Shaping a minibinder against an Aliivibrio outer membrane protein

A tryptophan, the largest of the side chains, lies among several phenylalanines on the strands of an Aliivibrio outer membrane protein with a beta-barrel domain. This aromatic surface and its polar borders form the target site for a 77-residue minibinder. All structures and binding effects described here are predicted by computer, and none is measured.

The target sequence is: MRQLYLLLTILFSISAHADKSGYYITTNIENSSVTFLGSQTDLDGGYNIKGGYDFPISDTFYMSVELEYNNMGRFDFDWRNKNQYATSHVDAHFFGANLKYRAYMFESDFFITSMFGYGYYYLDMDVDFYLEDGQLGYIGKGSQSESALGLSYGFEAGYDLSKHITLTAGHNIARAIMDGIGYDFGTTYVGLTYNF

The starting binder is: MEKDEKSERARKLEALAQFLREFIESVADGEPFNSAHAYLFLRVVARMLGDDVEVTLEGNRIYVVFNDGEIIVIDLD

Predicted starting complex, target first:
Amino acid sequence: MRQLYLLLTILFSISAHADKSGYYITTNIENSSVTFLGSQTDLDGGYNIKGGYDFPISDTFYMSVELEYNNMGRFDFDWRNKNQYATSHVDAHFFGANLKYRAYMFESDFFITSMFGYGYYYLDMDVDFYLEDGQLGYIGKGSQSESALGLSYGFEAGYDLSKHITLTAGHNIARAIMDGIGYDFGTTYVGLTYNF
Amino acid sequence: MEKDEKSERARKLEALAQFLREFIESVADGEPFNSAHAYLFLRVVARMLGDDVEVTLEGNRIYVVFNDGEIIVIDLD
């Protein structure tokens, strides 16, 4: 009898916390930068998509496990010398998982989140080569991809606008080492979550 | 007909090799450059040239090693 009461109490408590428990999907727009070899470069056009599950720990604490695709954006680099011209595009991506700890403040819909991430950071570079000697101009294209596992840490603030819609803004830092070179990523973002 | 295609490919490879040499000379002559972007650029060009050029980074230096034994060192400082 006692164990049945404990089970029902736990089950009832879980039901009482279930308003924001369950599956969710998130999308953010981002401003990211990458720092490597002593140089910081801004990335344009960043966004991410995340999907995960929220677990209630208590009335004020939630834990999430999530998967993320992040298109951190692109930077361009051009080089020109006499009749030679090259255009370069570097795109940065992330695929991985995050563990989140969310704490609601002051018995309100406002919360802060701390998160830890792990996964693959991916740099894609494409270069187009030109000679401006008056005939064809275009010589060809080269490409290279680099990837490595990286770690991230971030924080965000958020507000539950409704039962289903949450607004968030945050900052994430990450590091990946590719071919012995350290790449540091910094991302500031704002987005929306739909809770199923 | 295939002879023309092989000649065109060889001409393009020679143009890329010359592109690489002039880029390295521009950097060696102290022209302003972003060392991070230069490294990525050199890696792509070296890959397009295959076994003829190897680009490596050790410490604060980029080593460009040519098939004929020539070595060019670029300091990132």
């Amino acid at each position: 009898m006692r164990q049945l009461y404990l089970l029902l109490t736990i089950l009832f408590s879980i039901s009482a916390h279930a308003d924001k428990s369950g599956y969710y999907i998130t999308t953010n727009i981002e401003n990211s930068s990458v720092t490597f070899l002593g140089s910081q470069t801004d990335l344009d056009g960043g966004y991410n998509i995340k999907g995960g599950y929220d677990f209630p720990i208590s009335d004020t604490f939630y834990m999430s496990v999530e998967l993320e695709y992040n298109n951190m954006g692109r930077f361009d680099f051009d080089w020109r010398n006499k009749n030679q011209y090259a255009t370069s595009h570097v795109d940065a991506h992330f695929f991985g998982a995050n563990l989140k700890y969310r704490a609601y403040m002051f018995e309100s819909d406002f919360f802060i989140t701390s998160m830890f991430g792990y996964g693959y950071y991916y740099l894609d570079m494409d270069v187009d080569f030109y000679l401006e000697d008056g005939q064809l101009g275009y010589i060809g294209k080269g490409s290279q991809s680099e990837s490595a596992l990286g770690l991230s840490y971030g924080f965000e603030a958020g507000y539950d606008l409704s039962k289903h819609i949450t607004l968030t803004a945050g900052h994430n830092i990450a590091r990946a080492i590719m071919d012995g070179i350290g790449y540091d990523f910094g991302t500031t973002y704002v987005g929306l979550t739909y809770n199923f | 007909m295939e002879k023309d295609e092989k000649s065109e490919r060889a001409r393009k490879l020679e143009a890329l090799a010359q592109f690489l040499r002039e880029f390295i000379e521009s950097v060696a002559d102290g022209e302003p450059f972003n060392s991070a972007h230069a490294y990525l650029f050199l890696r792509v060009v070296a890959r397009m040239l295959g076994d003829d050029v190897e680009v490596t980074l050790e410490g604060n230096r980029i080593y460009v090693v040519f098939n004929d034994g020539e070595i060019i060192v670029i300091d990132l400082d």

At the start, the binder's first helix lies against target W79, Q84, F129 and I139, while its second stretches from target F36 across M125 and V127 to G142. Each mutant is made from the best design so far, called the incumbent, and is compared with it.

With H37I and N60R, the binder is predicted to hold the target more firmly. In the second helix, H37 makes a hydrogen bond to target T41 and rests against F75 and F77. Isoleucine gives up the bond but touches the same residues, offering the aromatic rings a wholly nonpolar neighbor. In a binder loop, R60 reaches the backbone of target L37, where the shorter asparagine has no lasting contact. Binder F23 also meets target F77, and binder N34 gains hydrogen bonds to Q40 and T41. Either replacement could account for the gain, and both are carried forward.

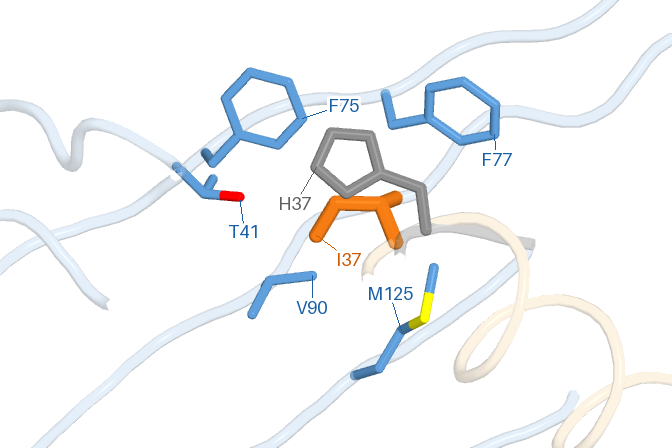
H37I is shown with target T41, F75 and F77, the old side chain in gray, the new one in orange and the target residues in blue. Throughout, dashed lines are the polar contacts of just the one model drawn; the text goes by what most predictions agree on, which may be fewer bonds.

The modelled interface with F23L and Y39F is likely about equal to the incumbent's. In the first helix, F23 lies against target F77 and W79, whereas the smaller leucine only grazes W79. Binder F41 picks up contact with that tryptophan, which may compensate. In the second helix, phenylalanine meets target L37 and I181 just as Y39 does, suggesting that the ring matters more than its hydroxyl. Neither replacement is kept.

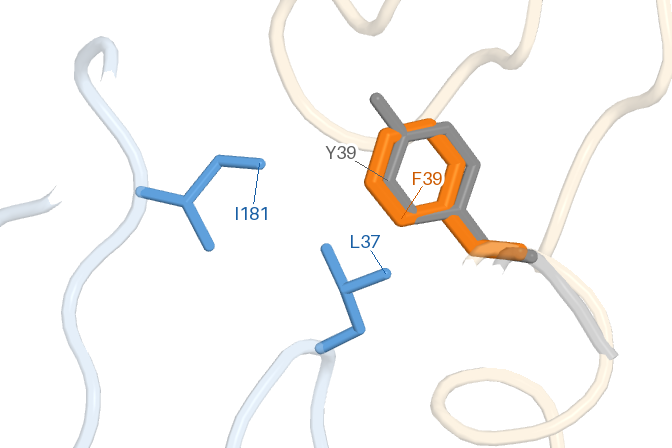
Y39F is shown beside target L37 and I181.

For the binder carrying N34Q, the predicted association is disfavored relative to the incumbent. Glutamine preserves this loop residue's hydrogen bonds to target T41 and the backbone of Q40, so those bonds do not explain the decline. However, binder F33 loses touch with target W79, and binder I37 with T41. A side chain longer by one methylene may keep its partners only by displacing its neighbors. N34 stays.

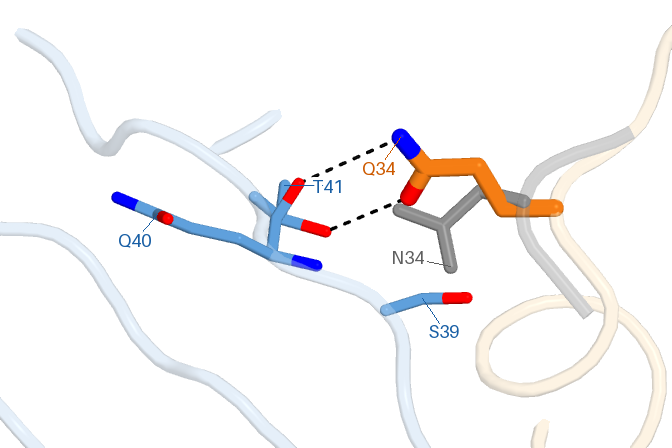
N34Q is shown with target S39, Q40 and T41.

Introduced together into the first helix, L16F and E22N are a predicted improvement for binding. Phenylalanine keeps the leucine's partners, target F129 and I139, and presents a broader nonpolar face to them. In the incumbent, E22 forms a hydrogen bond to target N81; the shorter, uncharged asparagine bonds to Q84 instead and also lies against Q84 and W79. Meanwhile, binder V44 gains contact with F129 as binder F41 loses it. The contributions cannot be separated, and both replacements enter the incumbent.

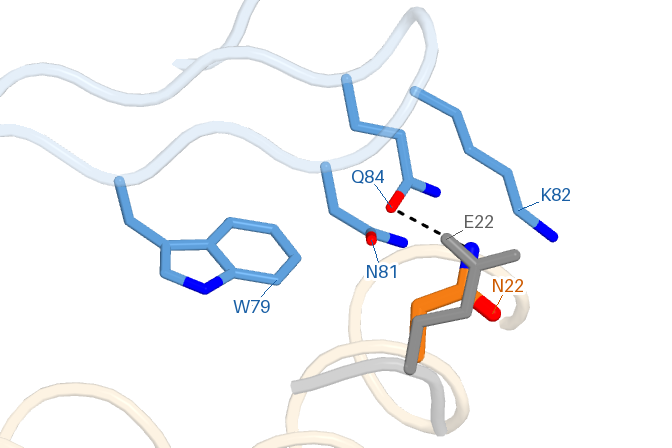
E22N is shown among target W79, N81, K82 and Q84.

It would seem that F19I and V45L leave predicted affinity higher. In the first helix, isoleucine retains the phenylalanine's contacts with target W79, Q84 and F129 but lets go of Y85. In the second, leucine meets F129 as valine does. Binder N22 also rests less against Q84. Since no new partner appears, the contacts do not explain the gain, although shrinking one side chain and enlarging another may improve the fit around F129. Both are retained.

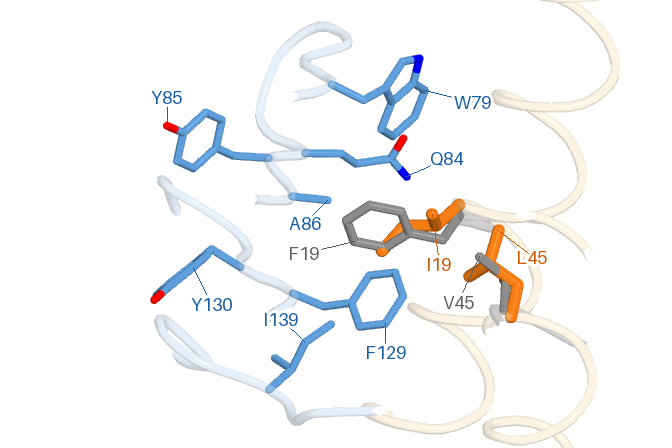
F19I and V45L are shown with nearby target residues, including W79, Q84, Y85 and F129.

P32V is worth a look, because it improves modelled binding. The proline, in the loop between the helices, has no stable contact with the target, whereas valine settles against F77. Binder S26 also comes to touch target W79, while binder F33 leaves both aromatic residues and N34 loses a hydrogen bond to target S39. Removing the proline ring may free the loop to bring a branched nonpolar side chain onto F77. This single replacement earns the credit and joins the incumbent.

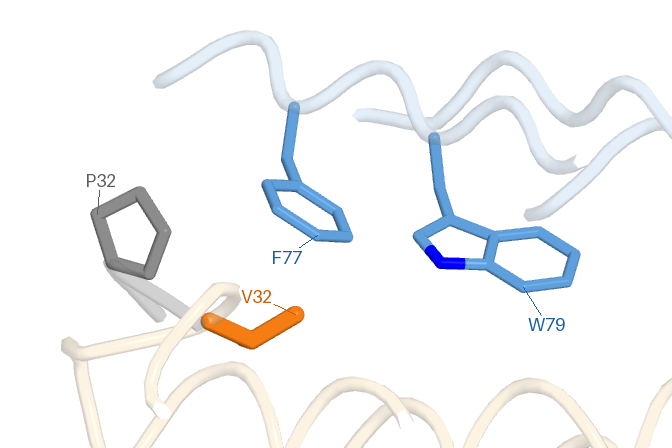
P32V is shown next to target F77 and W79.

With F16L and I37H, the binder is expected to hold the target less firmly. Both restore starting residues. Leucine still touches target F129 and I139, and histidine recovers its hydrogen bond to T41, but it lacks the isoleucine's contact with F77. Binder F23 also leaves F77, and binder R47 loses its bond to the backbone of target S143. Covering the aromatic surface appears more valuable than the regained bond, though the smaller residue at position 16 may share the blame. The incumbent stands.

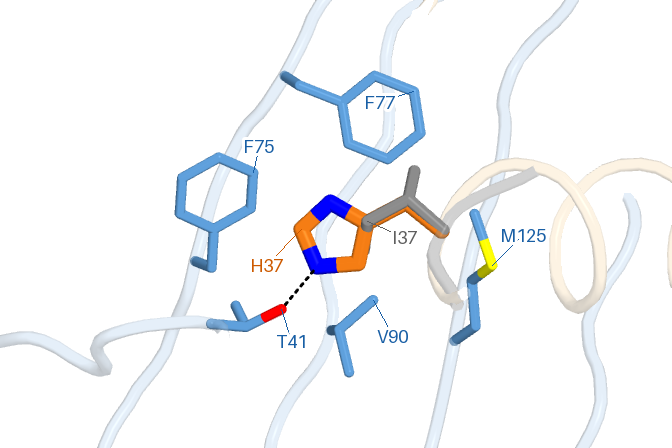
I37H is shown with target T41, F75 and F77.

With R47K and E58K, the computed interface is likely on a level with the incumbent's. In the second helix, lysine preserves the arginine's hydrogen bond to the backbone of target S143 and adds one to Q144, so either long, basic side chain appears to serve. Position 58, on a binder strand, makes no persistent contact with either charge. The pair is set aside.

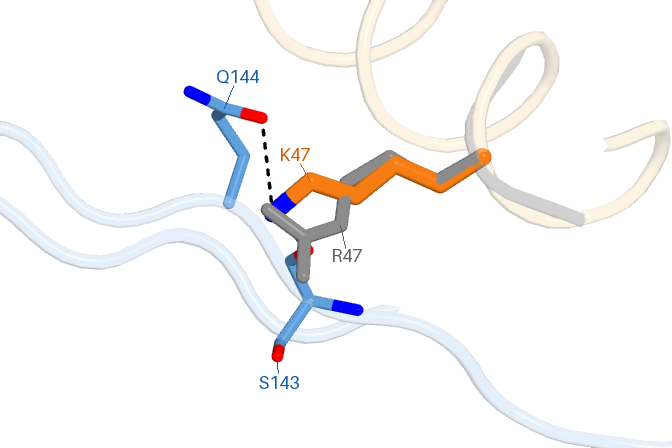
R47K is shown beside target S143 and Q144.

For the binder carrying S35N and A36S, the predicted association is on par with the incumbent. At the start of the second helix, N35 keeps the serine's backbone hydrogen bond to target S39, while also touching target L37 and bonding to its backbone. S36 retains the alanine's contact with target F36 and bonds to the backbones of F36 and S39. These additions may merely repay the cost of taking polar groups out of water. Neither is adopted.

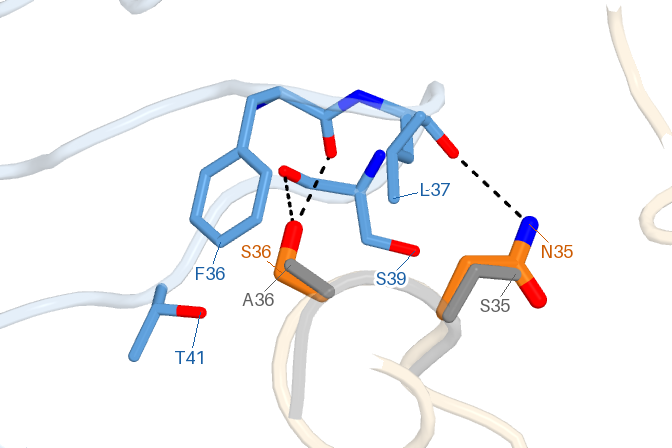
S35N and A36S are shown with target F36, L37, S39 and T41.

Introduced into the incumbent, K12Q and A36S are a neutral change for predicted binding. In the first helix, K12 leans on target I139, presumably through its hydrocarbon stem, and glutamine scarcely reaches it. S36 again adds its backbone bonds, and binder R43 gains a salt bridge to target D179. Losses and gains either cancel or matter little, and the incumbent is unchanged.

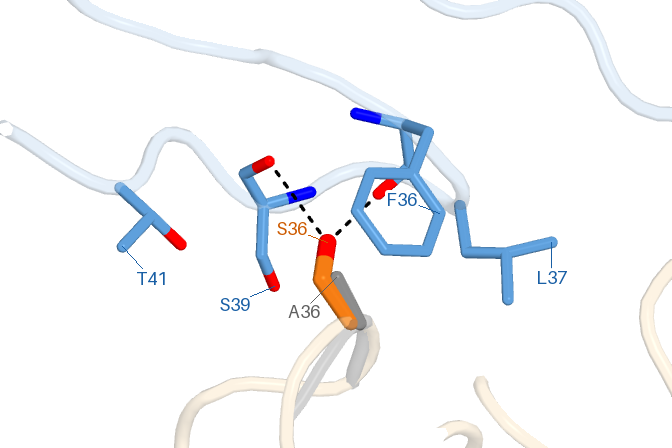
A36S is shown among target F36, L37, S39 and T41.

It would seem that N22L and N34S leave predicted affinity far lower. Leucine keeps the contacts of N22 with target W79 and N81 but cannot form its hydrogen bond to Q84. In the loop, the shorter serine loses the bond from N34 to target T41 and only brushes S39 and T41. Either loss could dominate. Taken with N34Q, the result suggests that asparagine has a suitable reach at position 34. Both asparagines remain.

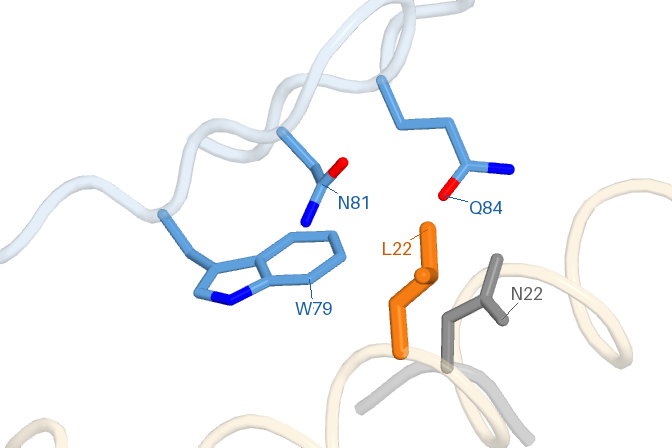
N22L is shown with target W79, N81 and Q84.

S35N alone merits a look, because it does not appreciably move modelled binding. As before, asparagine adds side-chain contact and a hydrogen bond at target L37 while preserving the backbone bond to target S39. That preserved bond needs no particular side chain, which may explain the tolerance. S35 stays.

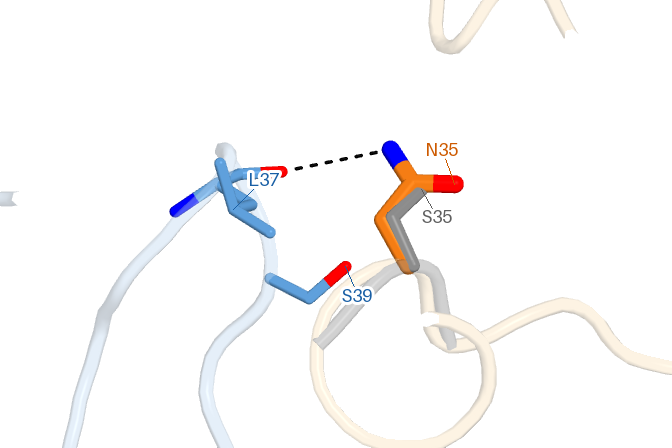
S35N is shown beside target L37 and S39.

With K12R and L57V, the binder is predicted to hold the target about as firmly. Arginine, like glutamine earlier, makes only glancing contact with target I139, suggesting that the lysine's contact counts for little. On the binder strand, valine reaches target L37 and I181 as leucine does, so a smaller nonpolar residue seems sufficient. Neither is carried forward.

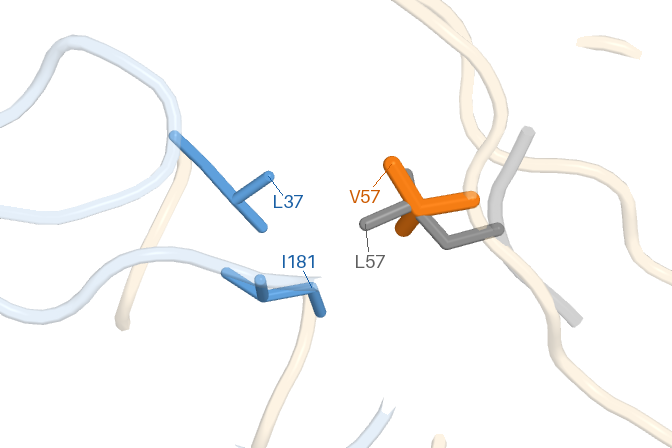
L57V is shown against target L37 and I181.

The computed interface with A36S alone is likely equal to the incumbent's. Serine again touches target F36 and adds hydrogen bonds to the backbones of F36 and S39, and binder S35 now meets target L37. With the replacement isolated, these extra contacts bring no evident net benefit, and alanine is retained.

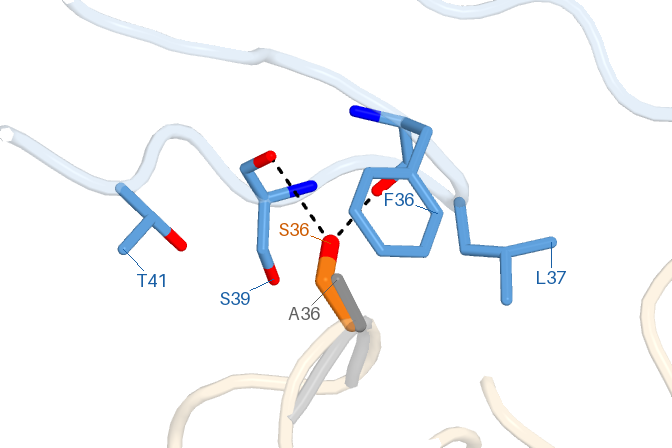
A36S is shown with target F36, L37, S39 and T41.

For the binder carrying R47K and M48R, the modelled association matches the incumbent's. This time K47 only skims target S143 and Q144, losing the arginine's backbone bond. Next to it, R48 exchanges the methionine's contact with target K141 for a hydrogen bond to that residue's backbone, and binder F16 gains contact with target G140. This end of the second helix appears to tolerate several arrangements. The incumbent remains.

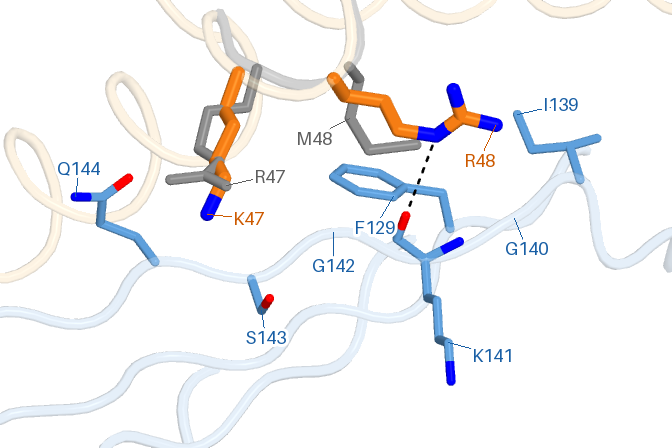
R47K and M48R are shown along the target strand bearing K141, G142, S143 and Q144.

Introduced into the incumbent, F23Y and R43L are a large setback for predicted binding. The mutant cannot be placed on the target with confidence, so its contacts are unknown. In the incumbent, F23 lies against target F77 and W79, and R43 touches Q144 and forms a salt bridge with E146. Tyrosine might force a hydroxyl into the aromatic patch, and leucine cannot pair with glutamate, but neither cause is isolated. Both are discarded.

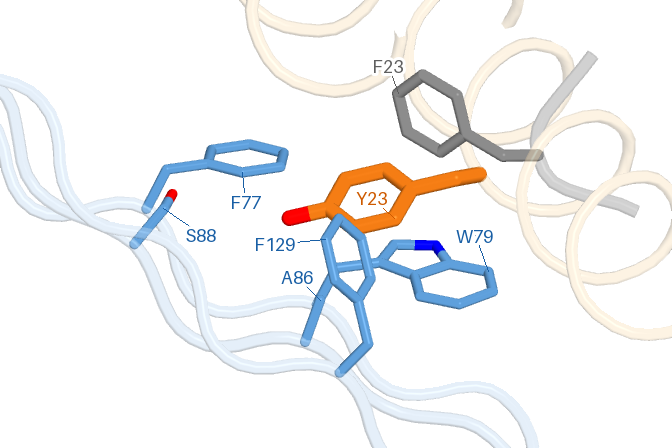
F23Y is shown with target F77, W79, A86, S88 and F129.

The best design overall carries L16F, F19I, E22N, P32V, H37I, V45L and N60R. It is predicted to bind far better than the starting design, with a confidently modelled interface.

Its sequence is: MEKDEKSERARKLEAFAQILRNFIESVADGEVFNSAIAYLFLRVLARMLGDDVEVTLEGRRIYVVFNDGEIIVIDLD

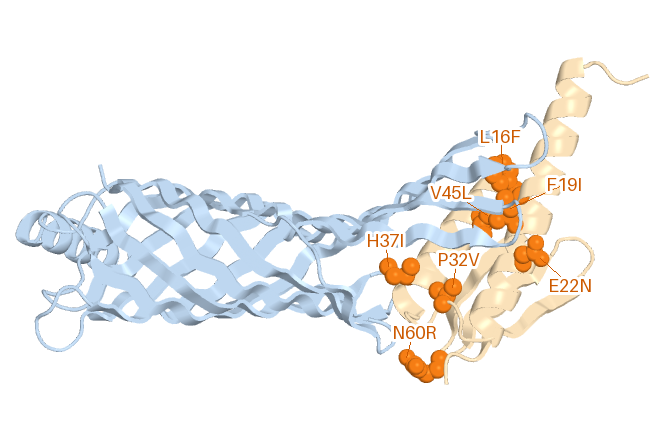
The final complex is shown with the target in pale blue, the binder in pale orange and the side chains that differ from the start as orange spheres.

The predictions favor a binder that covers this target's aromatic residues with well-fitted nonpolar side chains. Binder V32, I37 and F23 cover target F77, while F16, I19 and L45 gather around target F129, with I19 and F23 also meeting W79. Binder L40, F41 and V44, never varied here, span target M125 and V127. Larger is not always preferred, since the favored set includes isoleucine in place of phenylalanine at position 19.

At the borders, the predictions favor polar side chains of suitable reach: binder N22 for target Q84, N34 for T41, R43 for E146, and possibly R60 for the backbone of target L37. Binder positions 12, 35, 36, 39, 47, 48, 57 and 58 tolerate the alternatives tried, and extra hydrogen bonds at 35 and 36 bring no computed gain. The changes to avoid are proline at 32, glutamine at 34, and the pairs F16L with I37H, N22L with N34S, and F23Y with R43L, the last two being the most costly in the predictions.